# Side-chain replacements in a nanobody against an MmcQ/YjbR family protein

The target is an MmcQ/YjbR family DNA-binding protein from Porphyromonadaceae.

Target sequence: MDLETLRSYSLSLPHATEEMPFGEDILVCKVAGKIFIVIWLGEGEPSISLKCDPDYAEELRDRYEGIQPGYHLNKRHWNSVYVDQLPDPLVTKLIRHSWNRVIAGLSRRRRMELQLEPLPE

Starting nanobody, numbered sequentially along the chain: QVQLVESGGGLVQAGGSLRLSCTASGRSFSSDINAWFRQAPGKEREFLATVRFDDESTYYMDSVKGRFTISRDKGKNTVYLQMDSLKPEDTAVYYCTAVDLDDSGTIYWGQGTQVTVSS

The predicted pose of the binder on its target:
């Protein structure tokens, strides 16, 4: 999956916005002010960082070489995802999963105000 | 609650050097991305440089590449900006930023430190 497709899909999710707060090398997408995907635009193999349930993250890392612990090895809730090593349907599923995990961390009041409901994964 | 505090600004002659520091305070904070910005009077805030935690990968805007160096002290939760070959156009308020993805993905900003480069 190329970077334009990753960007477009991420922005298609409810209330998703994009920013490049750290220059041209890093694109972030947010929902309700919280990051749900980091797209790394620098040199090297295309990768993204996604939030993930810790148990599911361990399962994914065991099954797929393209899913690794985040840059910070003690990050239990985020994976590095090397998108060219994975089927596109899995990548889009993991993006929806990350968005769902982020909104689950919002208060109930905040979710109701923004009419945010979990997406089918 | 995380508070970022910049220090090391001041007055320096053109061609000189300064080292800015940014320390997170208030609680344990494990930054994944750090960056430096600046804002000159009457101008928009400008991104300068970023560094990632584990691999220390860096990115620099062309206006500062080769003159500025961003680095981290992982043990002190501190990020630095070494500024060499300073020019009058580098005069600005300098801000650090930090993100801990495990927290909330919030981008934290410091209060800023003034750098003034005289000709």
């Amino acid at each position: 999956m190329d970077l334009e497709t990753l960007r477009s899909y991420s922005l298609s999710l409810p209330h998703a916005t994009e920013e490049m707060p750290f220059g041209e090398d890093i694109l972030v997408c947010k929902v309700a002010g919280k990051i749900f995907i980091v797209i790394w635009l620098g040199e090297g193999e295309p990768s993204i960082s996604l939030k993930c349930d810790p148990d599911y993250a361990e399962e994914l890392r065991d099954r797929y070489e393209g899913i690794q612990p985040g840059y910070h090895l003690n990050k239990r809730h985020w994976n590095s995802v090397y998108v060219d090593q994975l089927p596109d349907p899995l990548v889009t599923k993991l993006i929806r999963h990350s968005w769902n995990r982020v909104i689950a961390g919002l208060s109930r009041r905040r979710r109701m105000e923004l009419q945010l409901e979990p997406l089918p994964e | 609650q995380v508070q970022l505090v910049e220090s090391g600004g001041g007055l320096v002659q053109a061609g000189g050097s300064l080292r800015l520091s940014c320390t997170a305070s208030g609680r344990s904070f494990s930054s994944d991305i750090n960056a430096w910005f600046r804002q000159a009077p009457g101008k928009e805030r400008e991104f300068l440089a970023t560094v990632r935690f584990d691999d220390e990968s860096t990115y620099y805007m062309d206006s500062v590449k080769g003159r500025f160096t961003i680095s981290r002290d992982k043990g002190k939760n501190t990020v630095y900006l070494q500024m060499d070959s300073l020019k009058p156009e580098d005069t600005a308020v300098y801000y650090c930023t930090a993100v801990d993805l495990d927290d909330s993905g919030t981008i934290y900003w410091g209060q800023g430190t003034q750098v003034t480069v005289s000709s």

All structures and binding outcomes here came from computer prediction, not measurement.

## Trial 1: Arg52Phe

The binder's Arg52, in CDR2, rested against target Trp40. Let's talk about Arg52Phe: it helped predicted binding and became the running best.

The pose shifted, and Phe52 met target Ile26, Trp40 and His72, a largely nonpolar patch that probably suited a ring better than a charge. Binder Thr50 and Asp54 gained hydrogen bonds to the target's Phe22 backbone and His72, respectively.

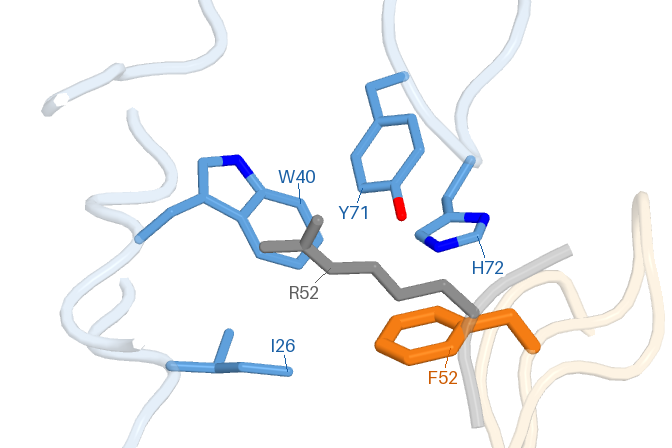
Arg52Phe near Ile26, Trp40, Tyr71 and His72, with the old side chain gray, the new one orange and target residues blue. Here and below, any dashes link polar atoms that lie close in one sampled model; some don't hold up in repeat predictions, and the text doesn't count them.

## Trial 2: Asp55His + Ala98Tyr

Asp55 in CDR2 only grazed target His72, and Ala98 in CDR3 grazed target Phe22. Flag on this pair: a large predicted affinity loss, so it was dropped.

His55 reached target Tyr71 and His72, but Tyr98 found no stable partner. Hydrogen bonds from binder Thr97 and Gly105 to the target backbone disappeared, suggesting that CDR3 had been disturbed, though either replacement could have been responsible.

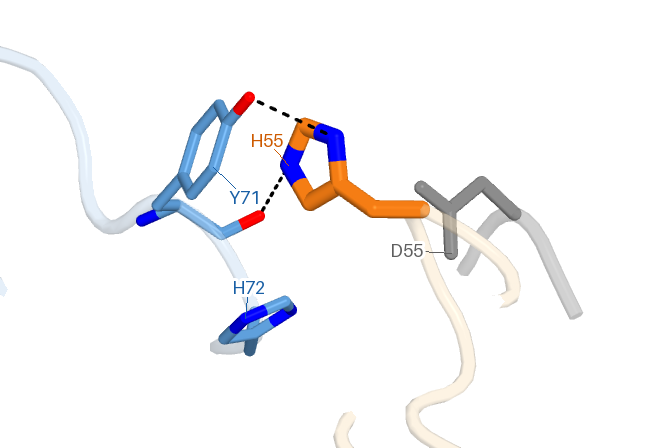
Asp55His beside target Tyr71 and His72.

## Trial 3: Phe52Leu

Phe52 lay against target Ile26, Trp40 and His72. The Phe52Leu variant showed reduced binding in the prediction, and Phe stayed.

Leu52 merely brushed Ile26 and Trp40 and lost His72. Hydrophobicity was apparently not enough without the ring's reach.

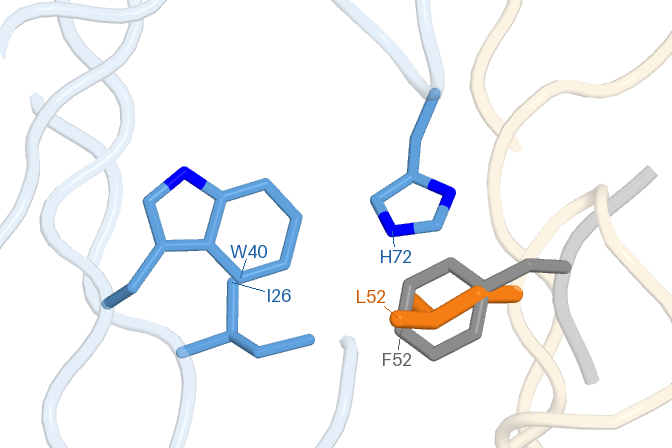
Phe52Leu with target Ile26, Trp40 and His72.

## Trial 4: Asp32Pro + Asp55Trp

Asp32 in CDR1 and Asp55 both sat at the fringe of target His72. Taken together, these replacements badly hurt predicted binding and were discarded.

Neither new residue held a lasting target contact. Binder Ala35 lost target Phe22, and Thr97 lost its hydrogen bond to the target's Pro21 backbone. Rigid proline or bulky tryptophan may have distorted a loop.

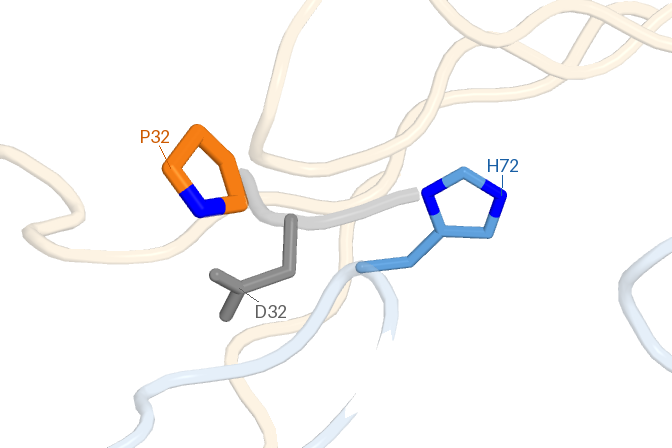
Asp32Pro near target His72.

## Trial 5: Phe52Met

Phe52 still spanned target Ile26, Trp40 and His72. Flag on Phe52Met: a steep drop in computed affinity, leaving the running best unchanged.

Met52 kept Trp40 and His72 but missed Ile26, and binder Ala35, Thr97 and Gly105 lost contacts too. A flexible chain probably braced this pose less well than a flat ring.

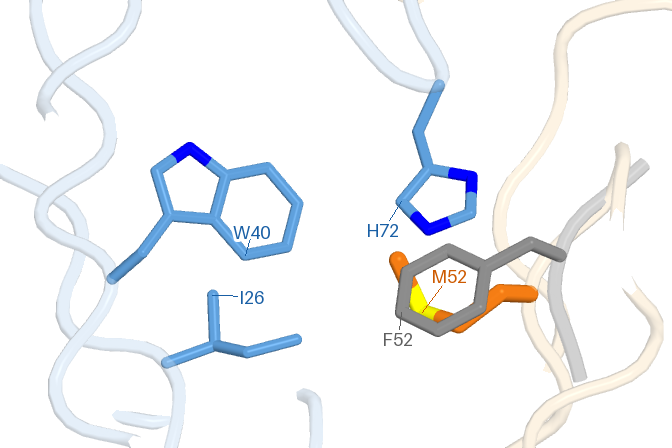
Phe52Met among target Ile26, Trp40 and His72.

## Trial 6: Gly105Leu + Ile107Val

In CDR3, Gly105 made a backbone-to-backbone hydrogen bond with target Ile35, while Ile107 touched target Pro21, Lys30 and Ile35. The double variant showed improved predicted binding and became the running best.

Leu105 kept that bond and added contacts with target Lys34, Lys51, Trp78 and Val102. Val107 gave up Lys30 but held the rest. Burying nonpolar surface where glycine offered none plausibly helped, although neither replacement was tried alone.

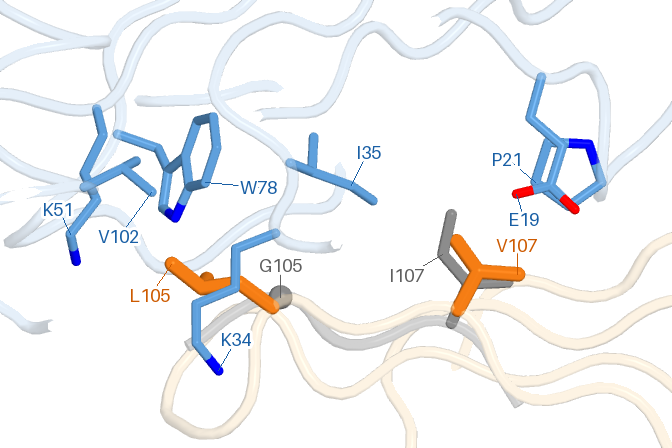
Gly105Leu and Ile107Val with target Glu19, Pro21, Lys34, Ile35, Lys51, Trp78 and Val102.

## Trial 7: Thr50Glu + Leu105Trp

Thr50 in CDR2 hydrogen-bonded to the target's Phe22 backbone, and Leu105 sat among target Lys34, Lys51, Trp78 and Val102. As for this combination, it hurt modelled binding and was not kept.

The pose moved, and Glu50 ended up near target Asp25, a like charge. Trp105 relocated to target Pro21, Ile26, Val28, Ile35 and Val38, losing the backbone bond. Repulsion, excess bulk or both could explain the decline.

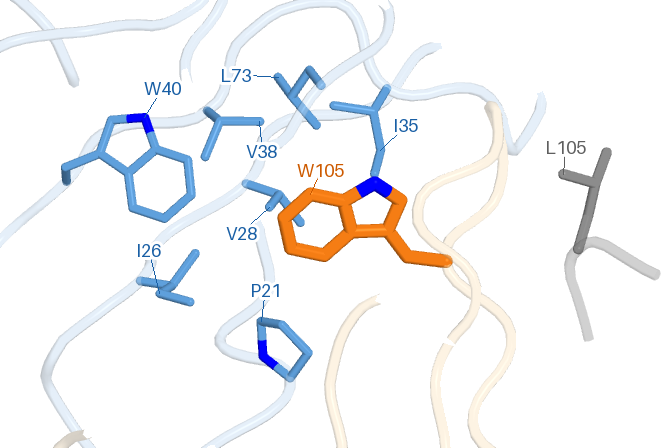
Leu105Trp, with the earlier binder overlaid on the variant's pose, near target Pro21, Ile26, Val28, Ile35, Val38, Trp40 and Leu73.

## Trial 8: Thr106Glu

Thr106 in CDR3 made only glancing contact with target Gly33 and Lys34. Flag on Thr106Glu: a predicted affinity gain, which made it the running best.

Glu106 formed a salt bridge with Lys34. Its length and negative charge likely turned a nearly idle position into a useful one.

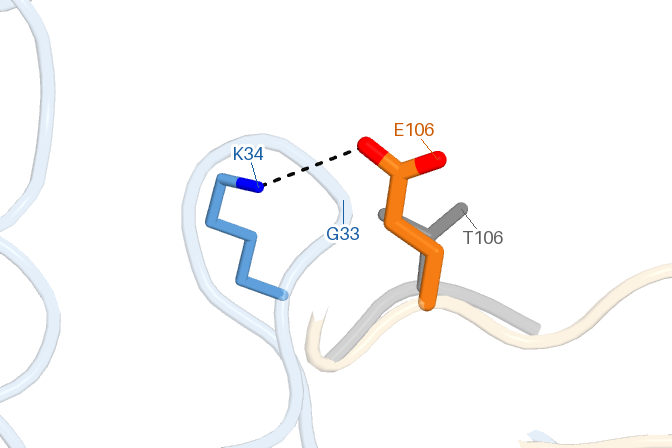
Thr106Glu beside target Gly33 and Lys34.

## Trial 9: Asn34Leu + Ala35Met

In CDR1, Asn34 skimmed target Phe22 and Ala35 sat directly against it. This variant showed sharply reduced predicted binding and was set aside.

The complex could not be modelled reliably, so there were no contacts to interpret. Methionine may have crowded Phe22, but that remained a guess.

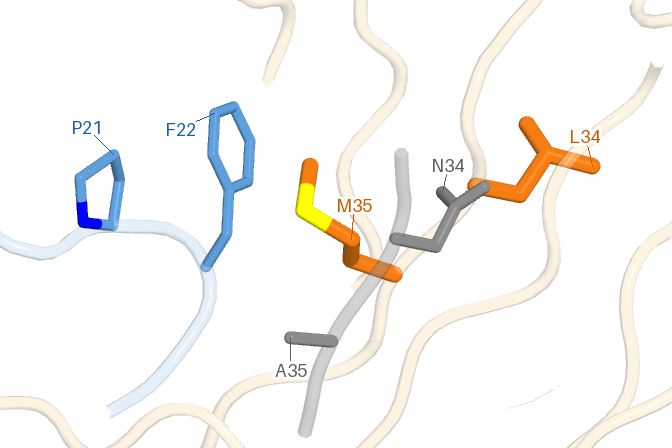
Asn34Leu and Ala35Met near target Pro21 and Phe22.

## Trial 10: Phe52Ile + Thr97Lys

Phe52 covered target Ile26, Trp40 and His72, while Thr97 in CDR3 touched target Phe22 and hydrogen-bonded to the Pro21 backbone. Let's talk about this pair: it severely hurt predicted binding and was rejected.

Again, no trustworthy pose emerged. Losing the ring had been costly before, and a long, charged lysine may also have fitted poorly beside Phe22.

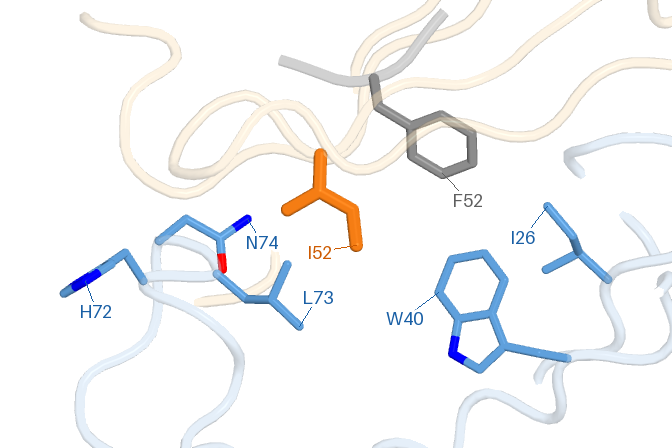
Phe52Ile with target Ile26, Trp40, His72, Leu73 and Asn74.

## Trial 11: Asp54Thr

Asp54 in CDR2 leaned on target His72, hydrogen-bonding to both its side chain and backbone. Flag on Asp54Thr: little change in expected affinity, so Asp stayed.

Thr54 retained the packing and the bond to the backbone, suggesting that negative charge was dispensable here.

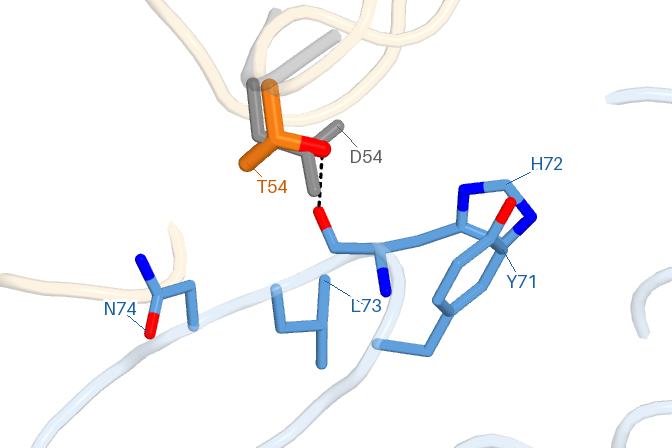
Asp54Thr near target Tyr71, His72, Leu73 and Asn74.

## Trial 12: Ser57Tyr + Val107Tyr

Ser57 in CDR2 was just within reach of target His72, and Val107 nestled against target Pro21 and Ile35. The double-tyrosine variant showed much weaker predicted binding and went no further.

In a shifted pose, Tyr57 met target Ile26, Trp40 and His72, while Tyr107 reached target Glu19 and Phe22. Binder Thr50 and Asp54 lost their bonds to the target backbone. The added bulk seemingly won new contacts at the expense of better ones.

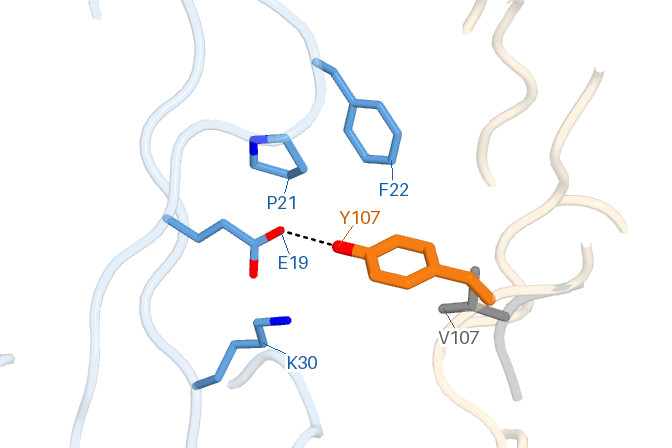
Val107Tyr, with the earlier binder overlaid on the variant's pose, near target Glu19, Pro21, Phe22 and Lys30.

## Trial 13: Val99Ala + Leu101Phe

In CDR3, Val99 touched target Phe22. Leu101 contacted target Ile35, Leu73 and Trp78, with a hydrogen bond from its backbone to Trp78. These replacements jointly helped computed binding, giving a new running best.

Ala99 still touched Phe22, and Phe101 kept leucine's contacts while adding target Val38. The ring probably filled this hydrophobic patch more fully, though alanine's share was not isolated.

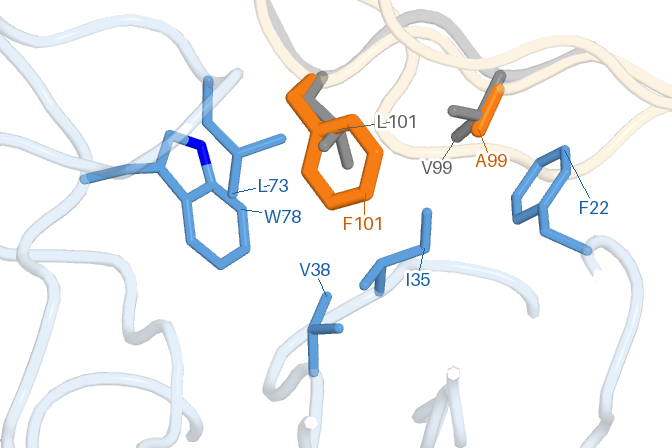
Val99Ala and Leu101Phe with target Phe22, Ile35, Val38, Leu73 and Trp78.

## Trial 14: Ser104Asn

Ser104 in CDR3 hydrogen-bonded through its backbone to target Lys34. Flag on Ser104Asn: essentially no predicted effect on affinity, and it was not adopted.

Asn104 made the same bond, which presumably depended little on the side chain.

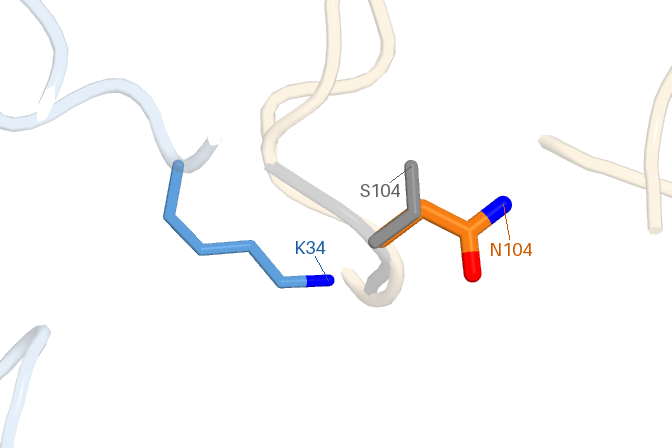
Ser104Asn beside target Lys34.

## Trial 15: Ile33Leu + Asp54Val

Ile33 in CDR1 bordered target Phe22, and Asp54 touched and hydrogen-bonded to target His72. This variant showed reduced modelled binding, so the running best stood.

Leu33 kept Phe22 and added target Ile26. Val54 still touched His72 but made no hydrogen bond, a plausible cause, although Leu33 could not be ruled out.

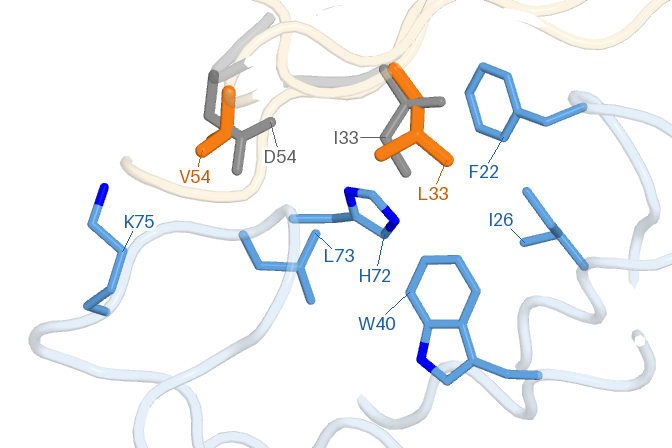
Ile33Leu and Asp54Val with target Phe22, Ile26, Trp40, His72, Leu73 and Lys75.

## Trial 16: Asp32Glu + Asp54Ser

Asp32 lightly brushed target His72, Leu73 and Asn74, while Asp54 held its hydrogen bond to His72. This pairing left predicted binding about the same and was not carried forward.

Glu32 settled against His72 and Leu73, and Ser54 preserved the hydrogen bond. That fitted the idea that position 54 needed polarity more than charge.

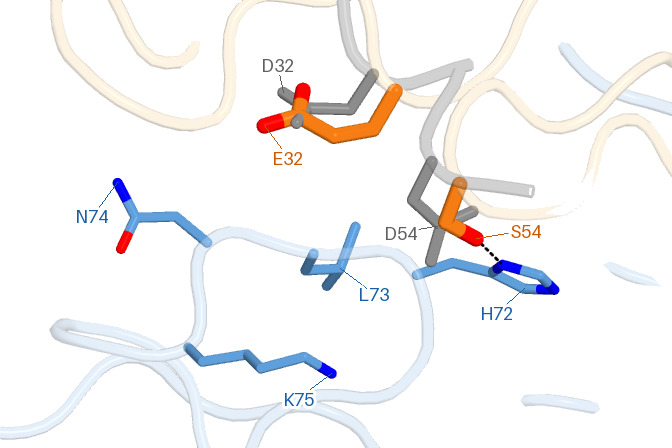
Asp32Glu and Asp54Ser near target His72, Leu73, Asn74 and Lys75.

## Trial 17: Ala98Gly + Asp102Glu

In CDR3, Ala98 grazed target Phe22, and Asp102 touched and hydrogen-bonded to target Asn74. Flag on these replacements: no clear change in predicted affinity, so neither was kept.

Gly98 remained marginal and Glu102 reproduced the Asn74 contacts, so the extra length apparently added nothing.

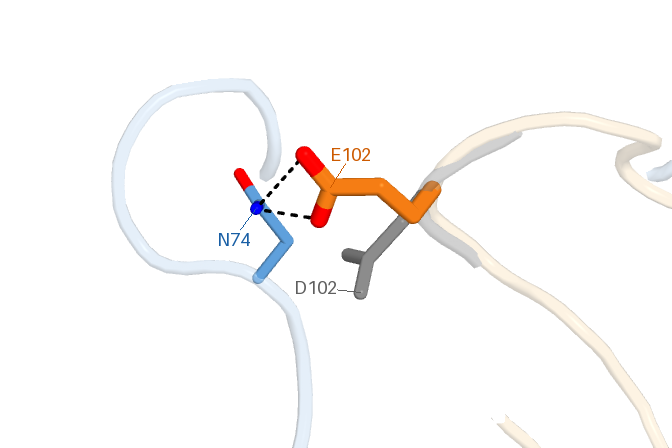
Asp102Glu beside target Asn74.

## The overall best design

The best design came from trial 13 and carried Arg52Phe + Val99Ala + Leu101Phe + Gly105Leu + Thr106Glu + Ile107Val. It was predicted to bind far better than the starting nanobody, with a confidently modelled interface.

Final sequence: QVQLVESGGGLVQAGGSLRLSCTASGRSFSSDINAWFRQAPGKEREFLATVFFDDESTYYMDSVKGRFTISRDKGKNTVYLQMDSLKPEDTAVYYCTAADFDDSLEVYWGQGTQVTVSS

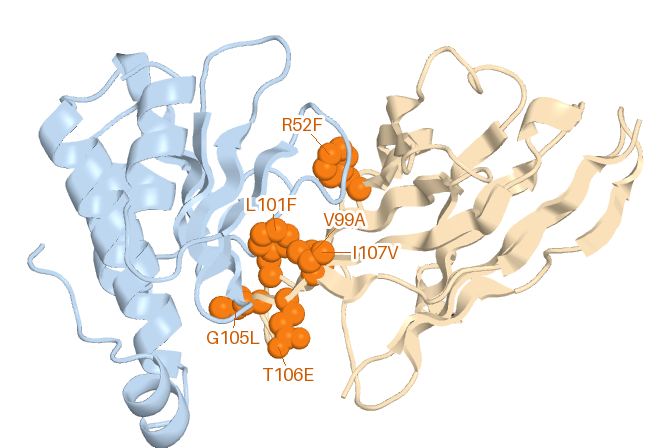
The whole final complex, with the target pale blue, the binder pale orange and side chains differing from the start shown as orange spheres.

## What this target wants from a binder

The predictions favored a snug fit around the target's Pro21 and Phe22. Binder Ile33, Ala35, Phe37, Phe47, Ala99, Val107 and Trp109 supplied the packing, while Thr50 and Thr97 hydrogen-bonded to the target backbone.

They also favored phenylalanine at binder position 52, against target Ile26, Trp40 and His72. The best design had another ring at 101, against target Ile35, Val38, Leu73 and Trp78, and a medium-sized hydrophobe at 105 that preserved the backbone bond to Ile35. Among polar contacts, the predictions favored glutamate at 106 opposite target Lys34 and a small hydrogen-bonding residue at 54 beside target His72. Either acid served at 102, facing target Asn74.

The clearest thing to avoid was a nonaromatic residue at 52. Proline at 32, valine at 54, an acid at 50, lysine at 97 and bulkier side chains at 35, 55, 57, 98, 105 or 107 were also suspect, but each appeared only in a pair predicted to weaken binding, so individual blame remained uncertain.